Engineer: The target is an ABM domain-containing protein from Mesorhizobium: MTETLEIVTFRLKPGAEAAFAAANNLVADWLARQPGFVNRCLARRDDGGWVDVVRWRSREQALAAAGRIMAEIGDCEAMRAIDPASVAMEHSAIVISRP

The starting nanobody, numbered sequentially along its chain, is: EVQLVESGGGLVQPGGSLRLSCAASGFDFNVYDMYWVRQAPGKGLEWVATIRWLFDVKYYVDSVKGRFTISRDNAKKSLYLQMNSLRAEDTAVYYCARARTTYSSNRRSLAGIGYRGQGTLVTVSS

Predicted structure:
Amino acid sequence: MTETLEIVTFRLKPGAEAAFAAANNLVADWLARQPGFVNRCLARRDDGGWVDVVRWRSREQALAAAGRIMAEIGDCEAMRAIDPASVAMEHSAIVISRP
Amino acid sequence: EVQLVESGGGLVQPGGSLRLSCAASGFDFNVYDMYWVRQAPGKGLEWVATIRWLFDVKYYVDSVKGRFTISRDNAKKSLYLQMNSLRAEDTAVYYCARARTTYSSNRRSLAGIGYRGQGTLVTVSS
Repeated sequence: MTETLEIVTFRLKPGAEAAFAAANNLVADWLARQPGFVNRCLARRDDGGWVDVVRWRSREQALAAAGRIMAEIGDCEAMRAIDPASVAMEHSAIVISRP
Repeated sequence: EVQLVESGGGLVQPGGSLRLSCAASGFDFNVYDMYWVRQAPGKGLEWVATIRWLFDVKYYVDSVKGRFTISRDNAKKSLYLQMNSLRAEDTAVYYCARARTTYSSNRRSLAGIGYRGQGTLVTVSS
């Protein structure tokens, strides 16, 4: 079975940065309940942008969660903090993974 | 298989309105960016509008801004284009189109399109 890496890049709306990490607790809890979730790293880039990297047990499970997220938590504080026009998302098959 | 079936085209006078619909099947509609594109008689394909699946972010070619509205209904697997204040230059075959992949970015061109339907003709004439 090939696991999938989900990479989302985005920027925040002005003034949203200070509260963003704490607001992500709800997103983290939601992700942990999704079938196929393995782990997540949310990081701030040197240029002030953000990257959210999620590992899934399968591409199908990653896409199923993506298909539900806006309906289930799209109104949460973390999601409202994101500049919607800045978002890019892609999925890649994991070929090599080591500790 | 991916299928996109457009409807709602027709003959309308300048200043009139039409609403185009597109019924989608054969793929998970919720996770693809969707597009309207058009081809006027004797011309190449032109990008008209994009609606992204994440956040429903919408983009329009400048010539239709304020007159056209793209929308989607994920429960019905349907894409729409409300066209108001129609002009003669809007005459074209309009195509519903889907992104090639689930990769989603701020795309305002034909570059990300992978599939399109057979089209529906819109004629704006006196």

Analyst: Every structure and change in binding here is a prediction, not a measurement.

Engineer: What do D56G in the binder's CDR2 and S105R in its CDR3 do?

Analyst: Computed binding goes up, making this the current lead. S105 only grazes the target's V87 and A88, whereas the longer, positively charged arginine forms a salt bridge with E90 on a target strand. Binder Y103 loses its E90 contact, and S104 its backbone hydrogen bond to target M89. Position 56 has no lasting contact either way, so the bridge plausibly helps, though the mutations aren't separated.

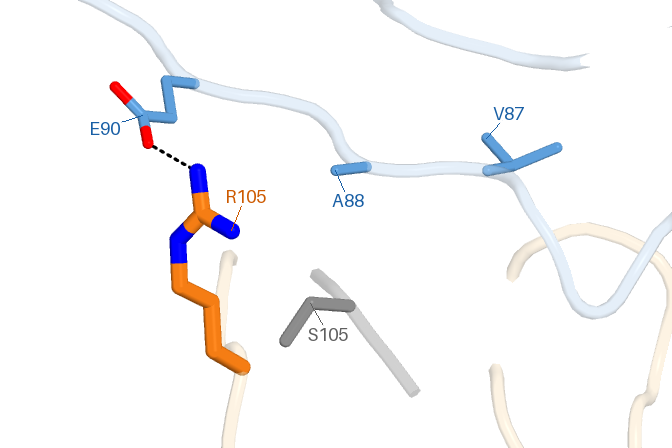
S105R near target V87, A88 and E90, with the old side chain gray, the new one orange and target residues blue. The close-ups each come from a single predicted structure, whose polar contacts are dashed; some don't hold up in repeat predictions, and the text doesn't count them.

Engineer: How about F55M and V57I, both in CDR2?

Analyst: They are expected to hurt badly. In the current lead, F55 nestles among the target's M70, M79, I82, P84 and V87, and V57 rests against P84. The variant can't be placed reliably, so its contacts are unknown.

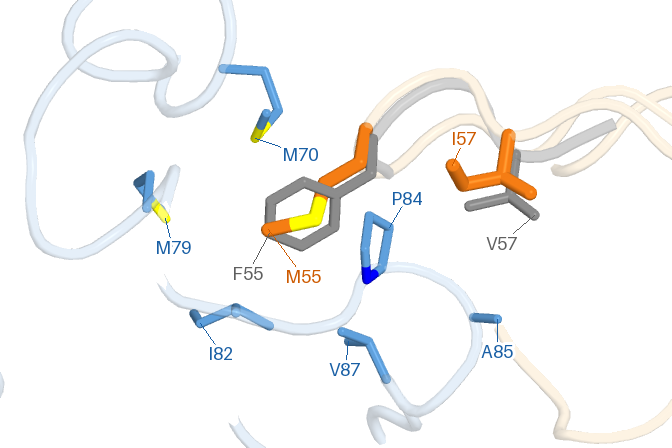
F55M and V57I with target M70, M79, I82, P84 and V87.

Engineer: And F55H with Y103P in CDR3?

Analyst: That is a far poorer predicted binder, with no dependable binding geometry. Histidine is more polar than phenylalanine, while proline removes the ring lying against target M89 and constrains the backbone. Either could be responsible.

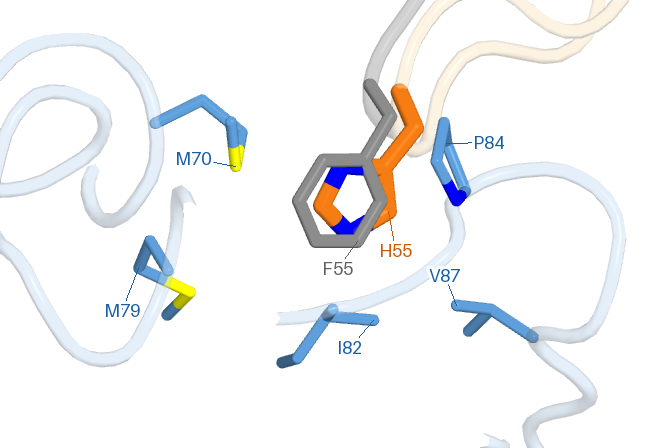
F55H with target M70, M79, I82, P84 and V87.

Engineer: What happens with V31Y in CDR1 and R105Y?

Analyst: Computed binding drops sharply, and the variant's placement is uncertain. Tyrosine may be too bulky where V31 meets the target's helical A66, and at 105 it lacks the charge to pair with target E90.

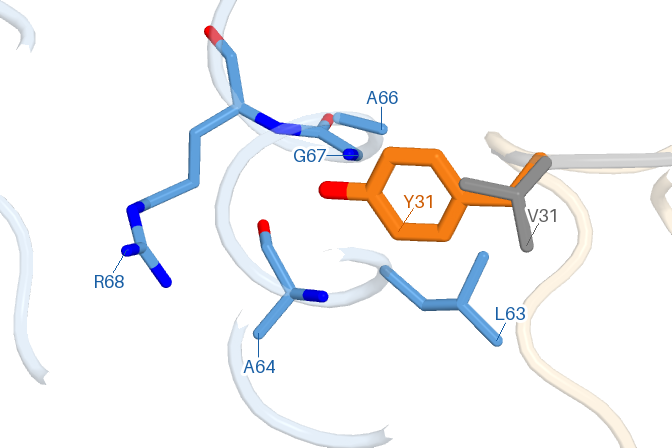
V31Y, laid onto the earlier design's pose, near target L63, A66 and G67.

Engineer: Suppose the round is V31I with R107L in CDR3.

Analyst: The predicted effect is positive, and both carry forward. Isoleucine, one carbon larger, keeps the contact with target A66 and also reaches L63. R107 only brushes target A85 and V87, and leucine there makes no persistent contact.

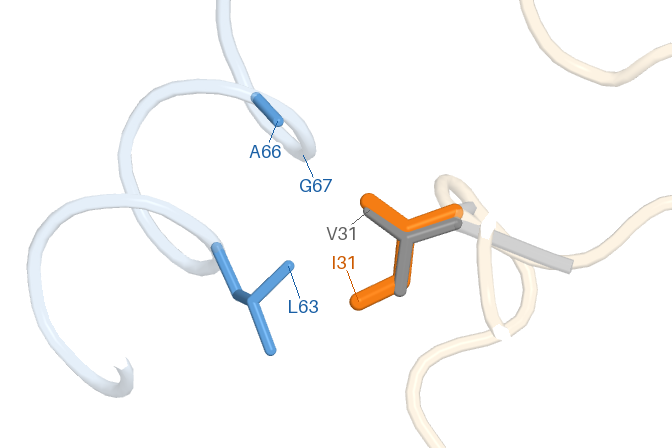
V31I beside target L63, A66 and G67.

Engineer: What about reverting with I31V, alongside A111S in CDR3?

Analyst: Computed binding is essentially unchanged, so the current lead stays. Valine gives up target L63, and position 111 doesn't engage the target either way. The extra reach may therefore matter little, leaving the previous round's gain unexplained by contacts.

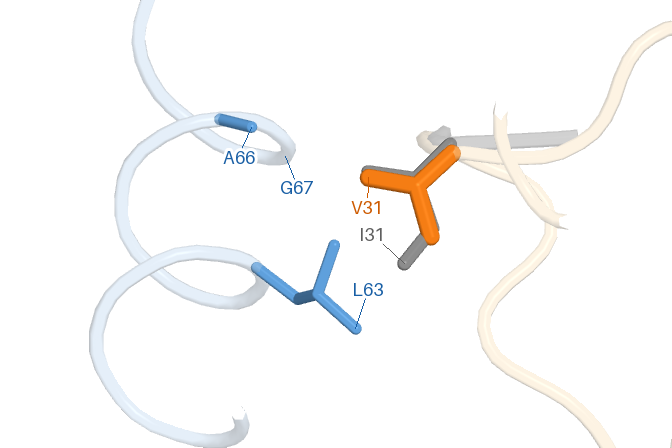
I31V beside target L63, A66 and G67.

Engineer: And I31V with L54T in CDR2?

Analyst: This pair is predicted to impair binding severely. Valine again loses target L63, and the smaller, more polar threonine loses leucine's contact with target M70. Since I31V appears tolerated in the previous round, L54T is the likelier cause.

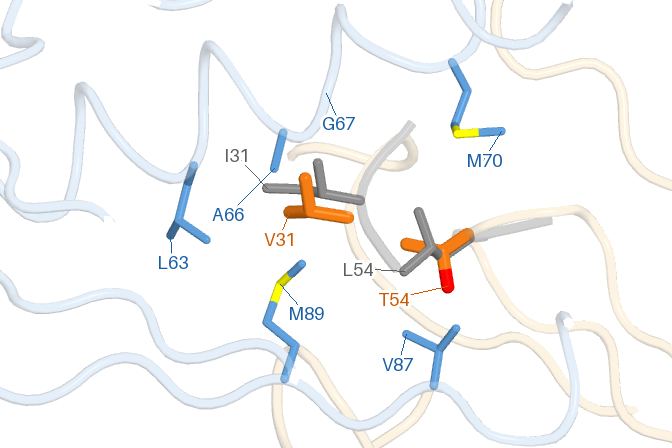
I31V and L54T with target L63, A66, M70 and M89.

Engineer: How do W53M in CDR2 and R105K fare?

Analyst: They give a better predicted binder, which becomes the current lead. Methionine keeps tryptophan's contact with target A66 but not M89, which binder L54 now touches. Lysine preserves the salt bridge to target E90. Binder T102 regains a hydrogen bond to target R59, while I31 loses A66. A slimmer residue at 53 may let its neighbors settle, but neither mutation is isolated.

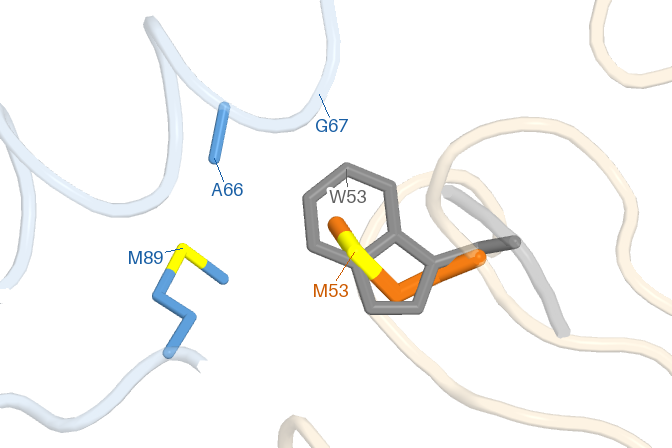
W53M near target A66, G67 and M89.

Engineer: What follows from L54M with T102W in CDR3?

Analyst: Computed binding goes down. Methionine, like leucine, touches target M70 and M89. Tryptophan keeps target L63 and adds M89 and H91, but forfeits threonine's hydrogen bond to R59. Touching more of the target need not mean fitting it better.

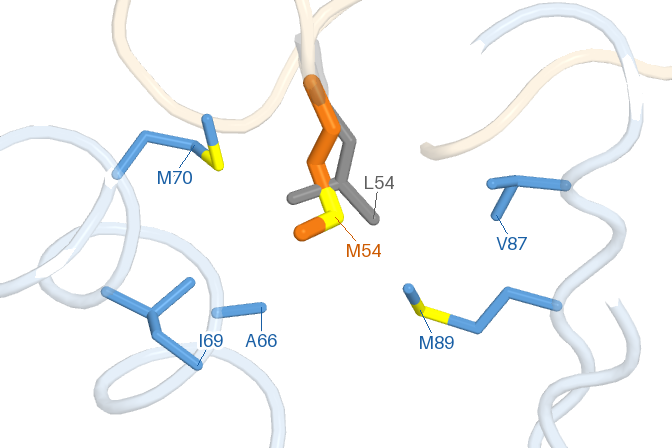
L54M among target I69, M70, V87 and M89.

Engineer: Take F55R and V57L.

Analyst: The predicted effect is strongly negative. Arginine hydrogen-bonds to the target's G74 backbone but keeps only P84 of phenylalanine's partners, while L57 touches P84 and adds A85. The binder shifts, gaining hydrogen bonds from its R52 to the target backbone but losing the one from T102. A charge probably suits this hydrophobic patch poorly.

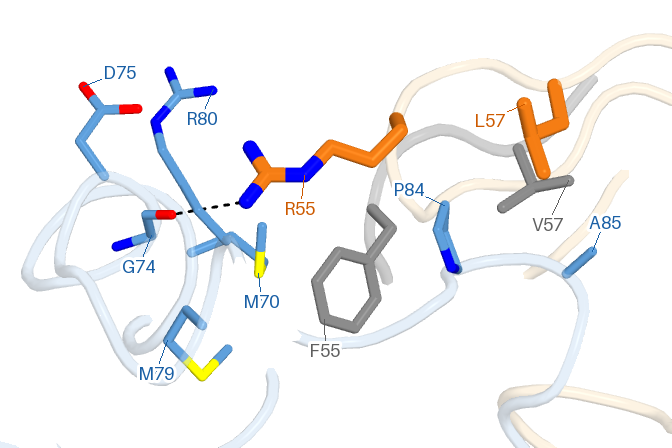
F55R and V57L with target M70, G74, M79, P84 and A85.

Engineer: What about L54F with Y103S?

Analyst: They are expected to hurt considerably. In the current lead, Y103 lies along target V87, A88 and M89 and hydrogen-bonds to the V87 backbone; serine merely skims M89 and E90. Binder T102 also loses its hydrogen bond. F54 keeps leucine's partners and adds V87, so the missing tyrosine seems the likelier problem.

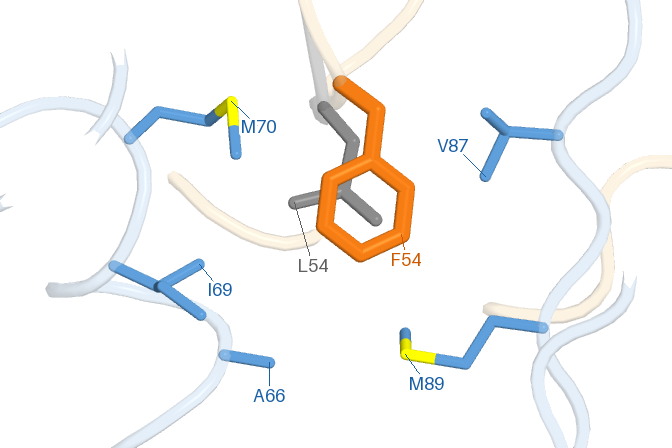
L54F among target M70, V87 and M89.

Engineer: And leucine at two positions, I31L and Y103L?

Analyst: Computed binding falls steeply. L31 still meets target L63, but L103 retains only M89, without tyrosine's hydrogen bond, and binder L54 loses target M70. Hydrophobicity alone may not suffice at 103.

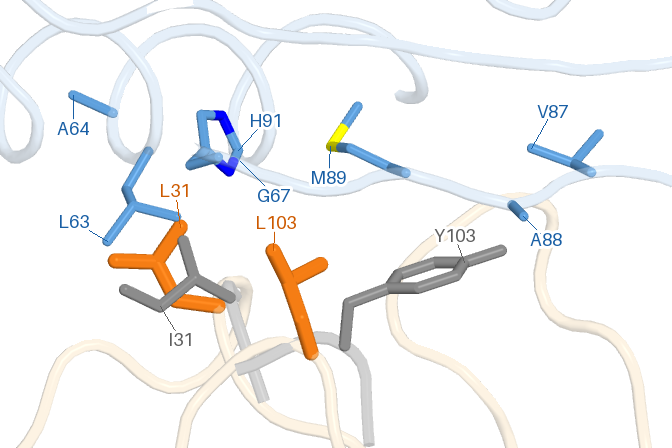
Y103L and I31L with target L63, V87, A88 and M89.

Engineer: How does L54D with V57A compare?

Analyst: It is a much poorer predicted binder. Alanine still touches target P84, but aspartate makes only glancing contact with M70 and V87, where leucine sits against M70 and M89. A carboxylate is probably costly on this nonpolar surface.

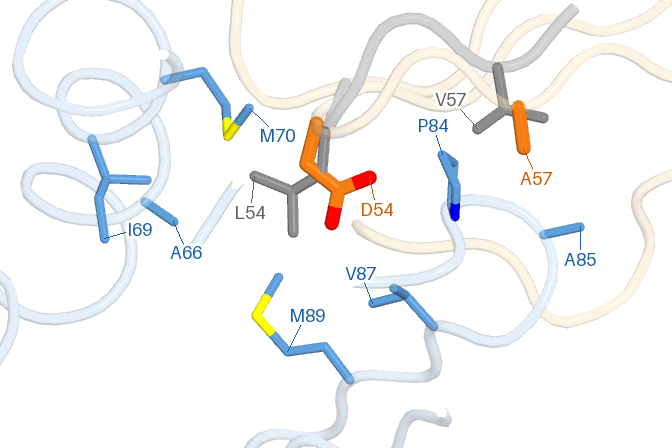
L54D and V57A with target M70, P84, V87 and M89.

Engineer: What do F55V and V57M give?

Analyst: A large negative predicted effect, with no trustworthy arrangement of the complex. Valine may be too small to span target M70 through P84 as phenylalanine does, though the longer side chain at 57 could contribute.

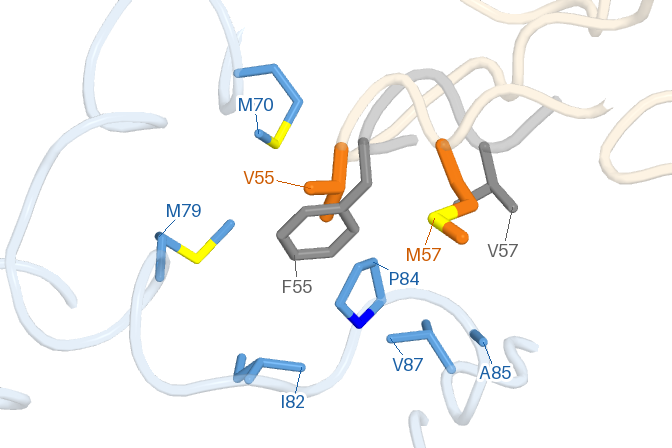
F55V and V57M with target M70, M79, I82, P84 and V87.

Engineer: And F55Y together with T102R?

Analyst: They are predicted to impair binding greatly. Tyrosine keeps phenylalanine's partners and adds a hydrogen bond to the target's M79 backbone. Arginine still touches target L63 but replaces the hydrogen bond to R59 with a nearby like charge, and binder Y103 loses its packing against V87. Repulsion is a plausible cause, though burying the new hydroxyl could also cost something.

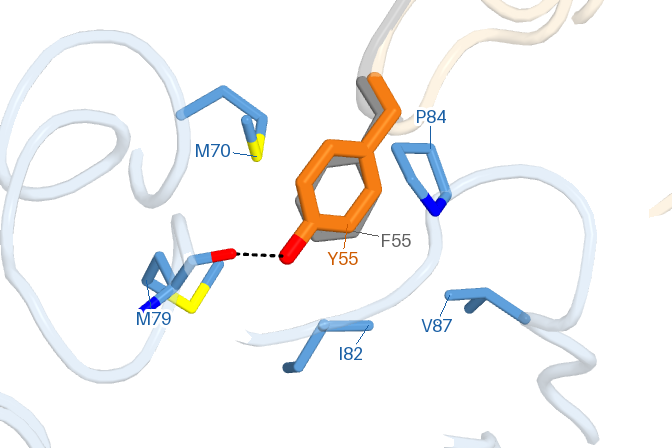
F55Y with target M70, M79, I82, P84 and V87.

Engineer: What about the neighboring mutations T102I and Y103I?

Analyst: Computed binding goes far down. I102 keeps target L63 but has no hydroxyl for R59. I103 holds only target M89, losing tyrosine's hydrogen bond and its contacts with V87 and A88. Binder R52 picks up a bond to the V87 backbone, apparently without compensating.

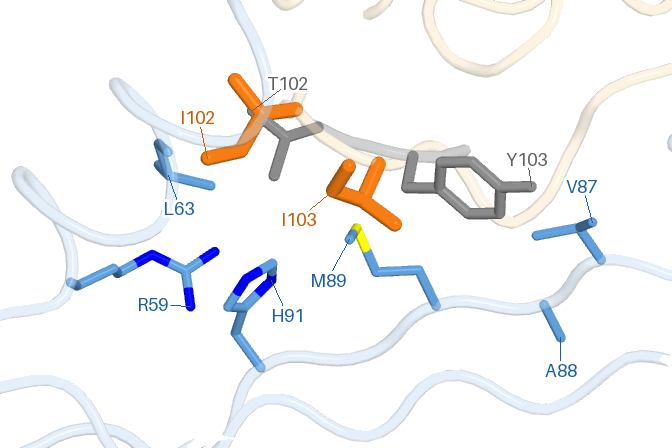
Y103I and T102I with target R59, L63, V87, A88 and M89.

Engineer: How do I31L and Y103F turn out?

Analyst: They are expected to hurt. L31 keeps target L63, and phenylalanine keeps V87, A88 and M89 but cannot make tyrosine's hydrogen bond. Binder M53 loses target A66, and T102 its bond to R59. The setback is smaller than with I31L and Y103L, suggesting that the aromatic ring itself is useful.

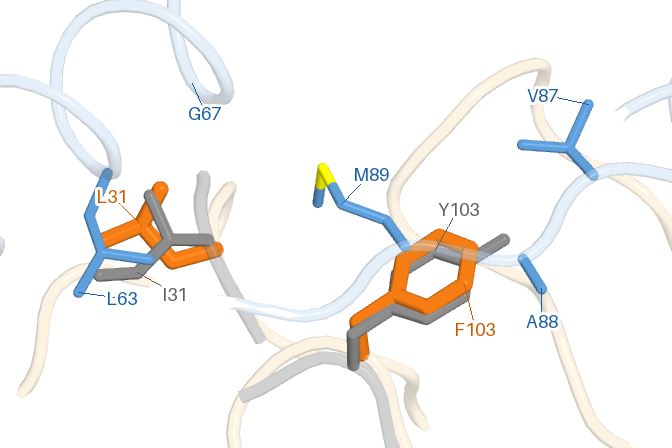
Y103F and I31L with target L63, V87, A88 and M89.

Engineer: And I31L paired with F55D?

Analyst: The predicted effect is heavily negative. No reliable placement emerges to explain it, but aspartate would bring a charge to the hydrophobic patch that F55 occupies.

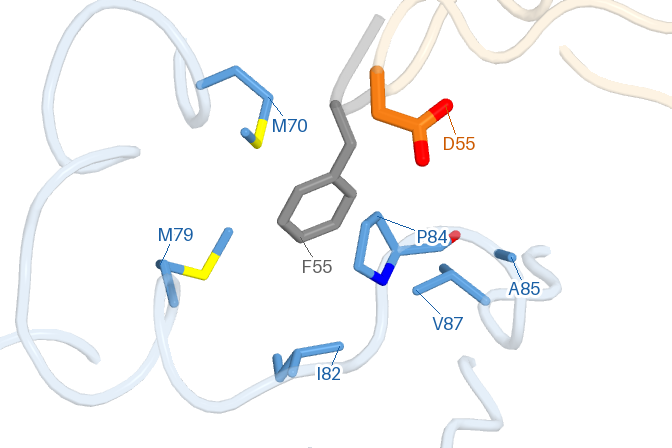
F55D with target M70, M79, I82, P84 and V87.

Engineer: What about I31Y with F55M?

Analyst: That is a far poorer predicted binder, too uncertain in position to assign contacts. Tyrosine at 31 and methionine at 55 each appear in another much poorer variant, but never alone, so the blame can't be divided.

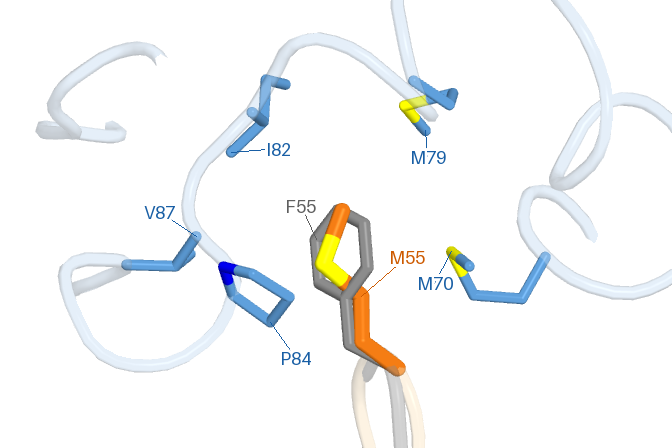
F55M with target M70, M79, I82, P84 and V87.

Engineer: Which design is best overall?

Analyst: The current lead from the W53M and R105K round, a far better predicted binder than the start, with a confidently modelled interface. It carries V31I, W53M, D56G, S105K and R107L: EVQLVESGGGLVQPGGSLRLSCAASGFDFNIYDMYWVRQAPGKGLEWVATIRMLFGVKYYVDSVKGRFTISRDNAKKSLYLQMNSLRAEDTAVYYCARARTTYSKNLRSLAGIGYRGQGTLVTVSS

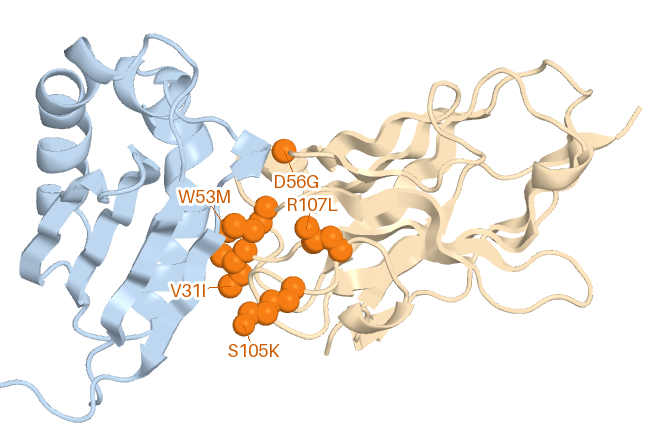
The whole final complex, with the target pale blue, the binder pale orange and side chains that differ from the start as orange spheres.

Engineer: What does this target want from a binder?

Analyst: The predictions favor a hydrophobic center in CDR2: phenylalanine at 55 against target M70, M79, I82, P84 and V87, leucine at 54 against M70 and M89, and valine at 57 beside P84. In CDR3 they favor threonine at 102 to hydrogen-bond with target R59, tyrosine at 103 to cover V87 through M89 and bond to the V87 backbone, and lysine or arginine at 105 to pair with E90. Along the target helix, binder N30 bonds to the G67 backbone, while isoleucine or valine at 31 and methionine at 53 suit the surface around L63 and A66.

They disfavor replacing F55 or Y103, polar residues at 54, a positive charge or large side chain at 102, and tyrosine at 31. Because the mutations all come in pairs, these single-position preferences remain inferences.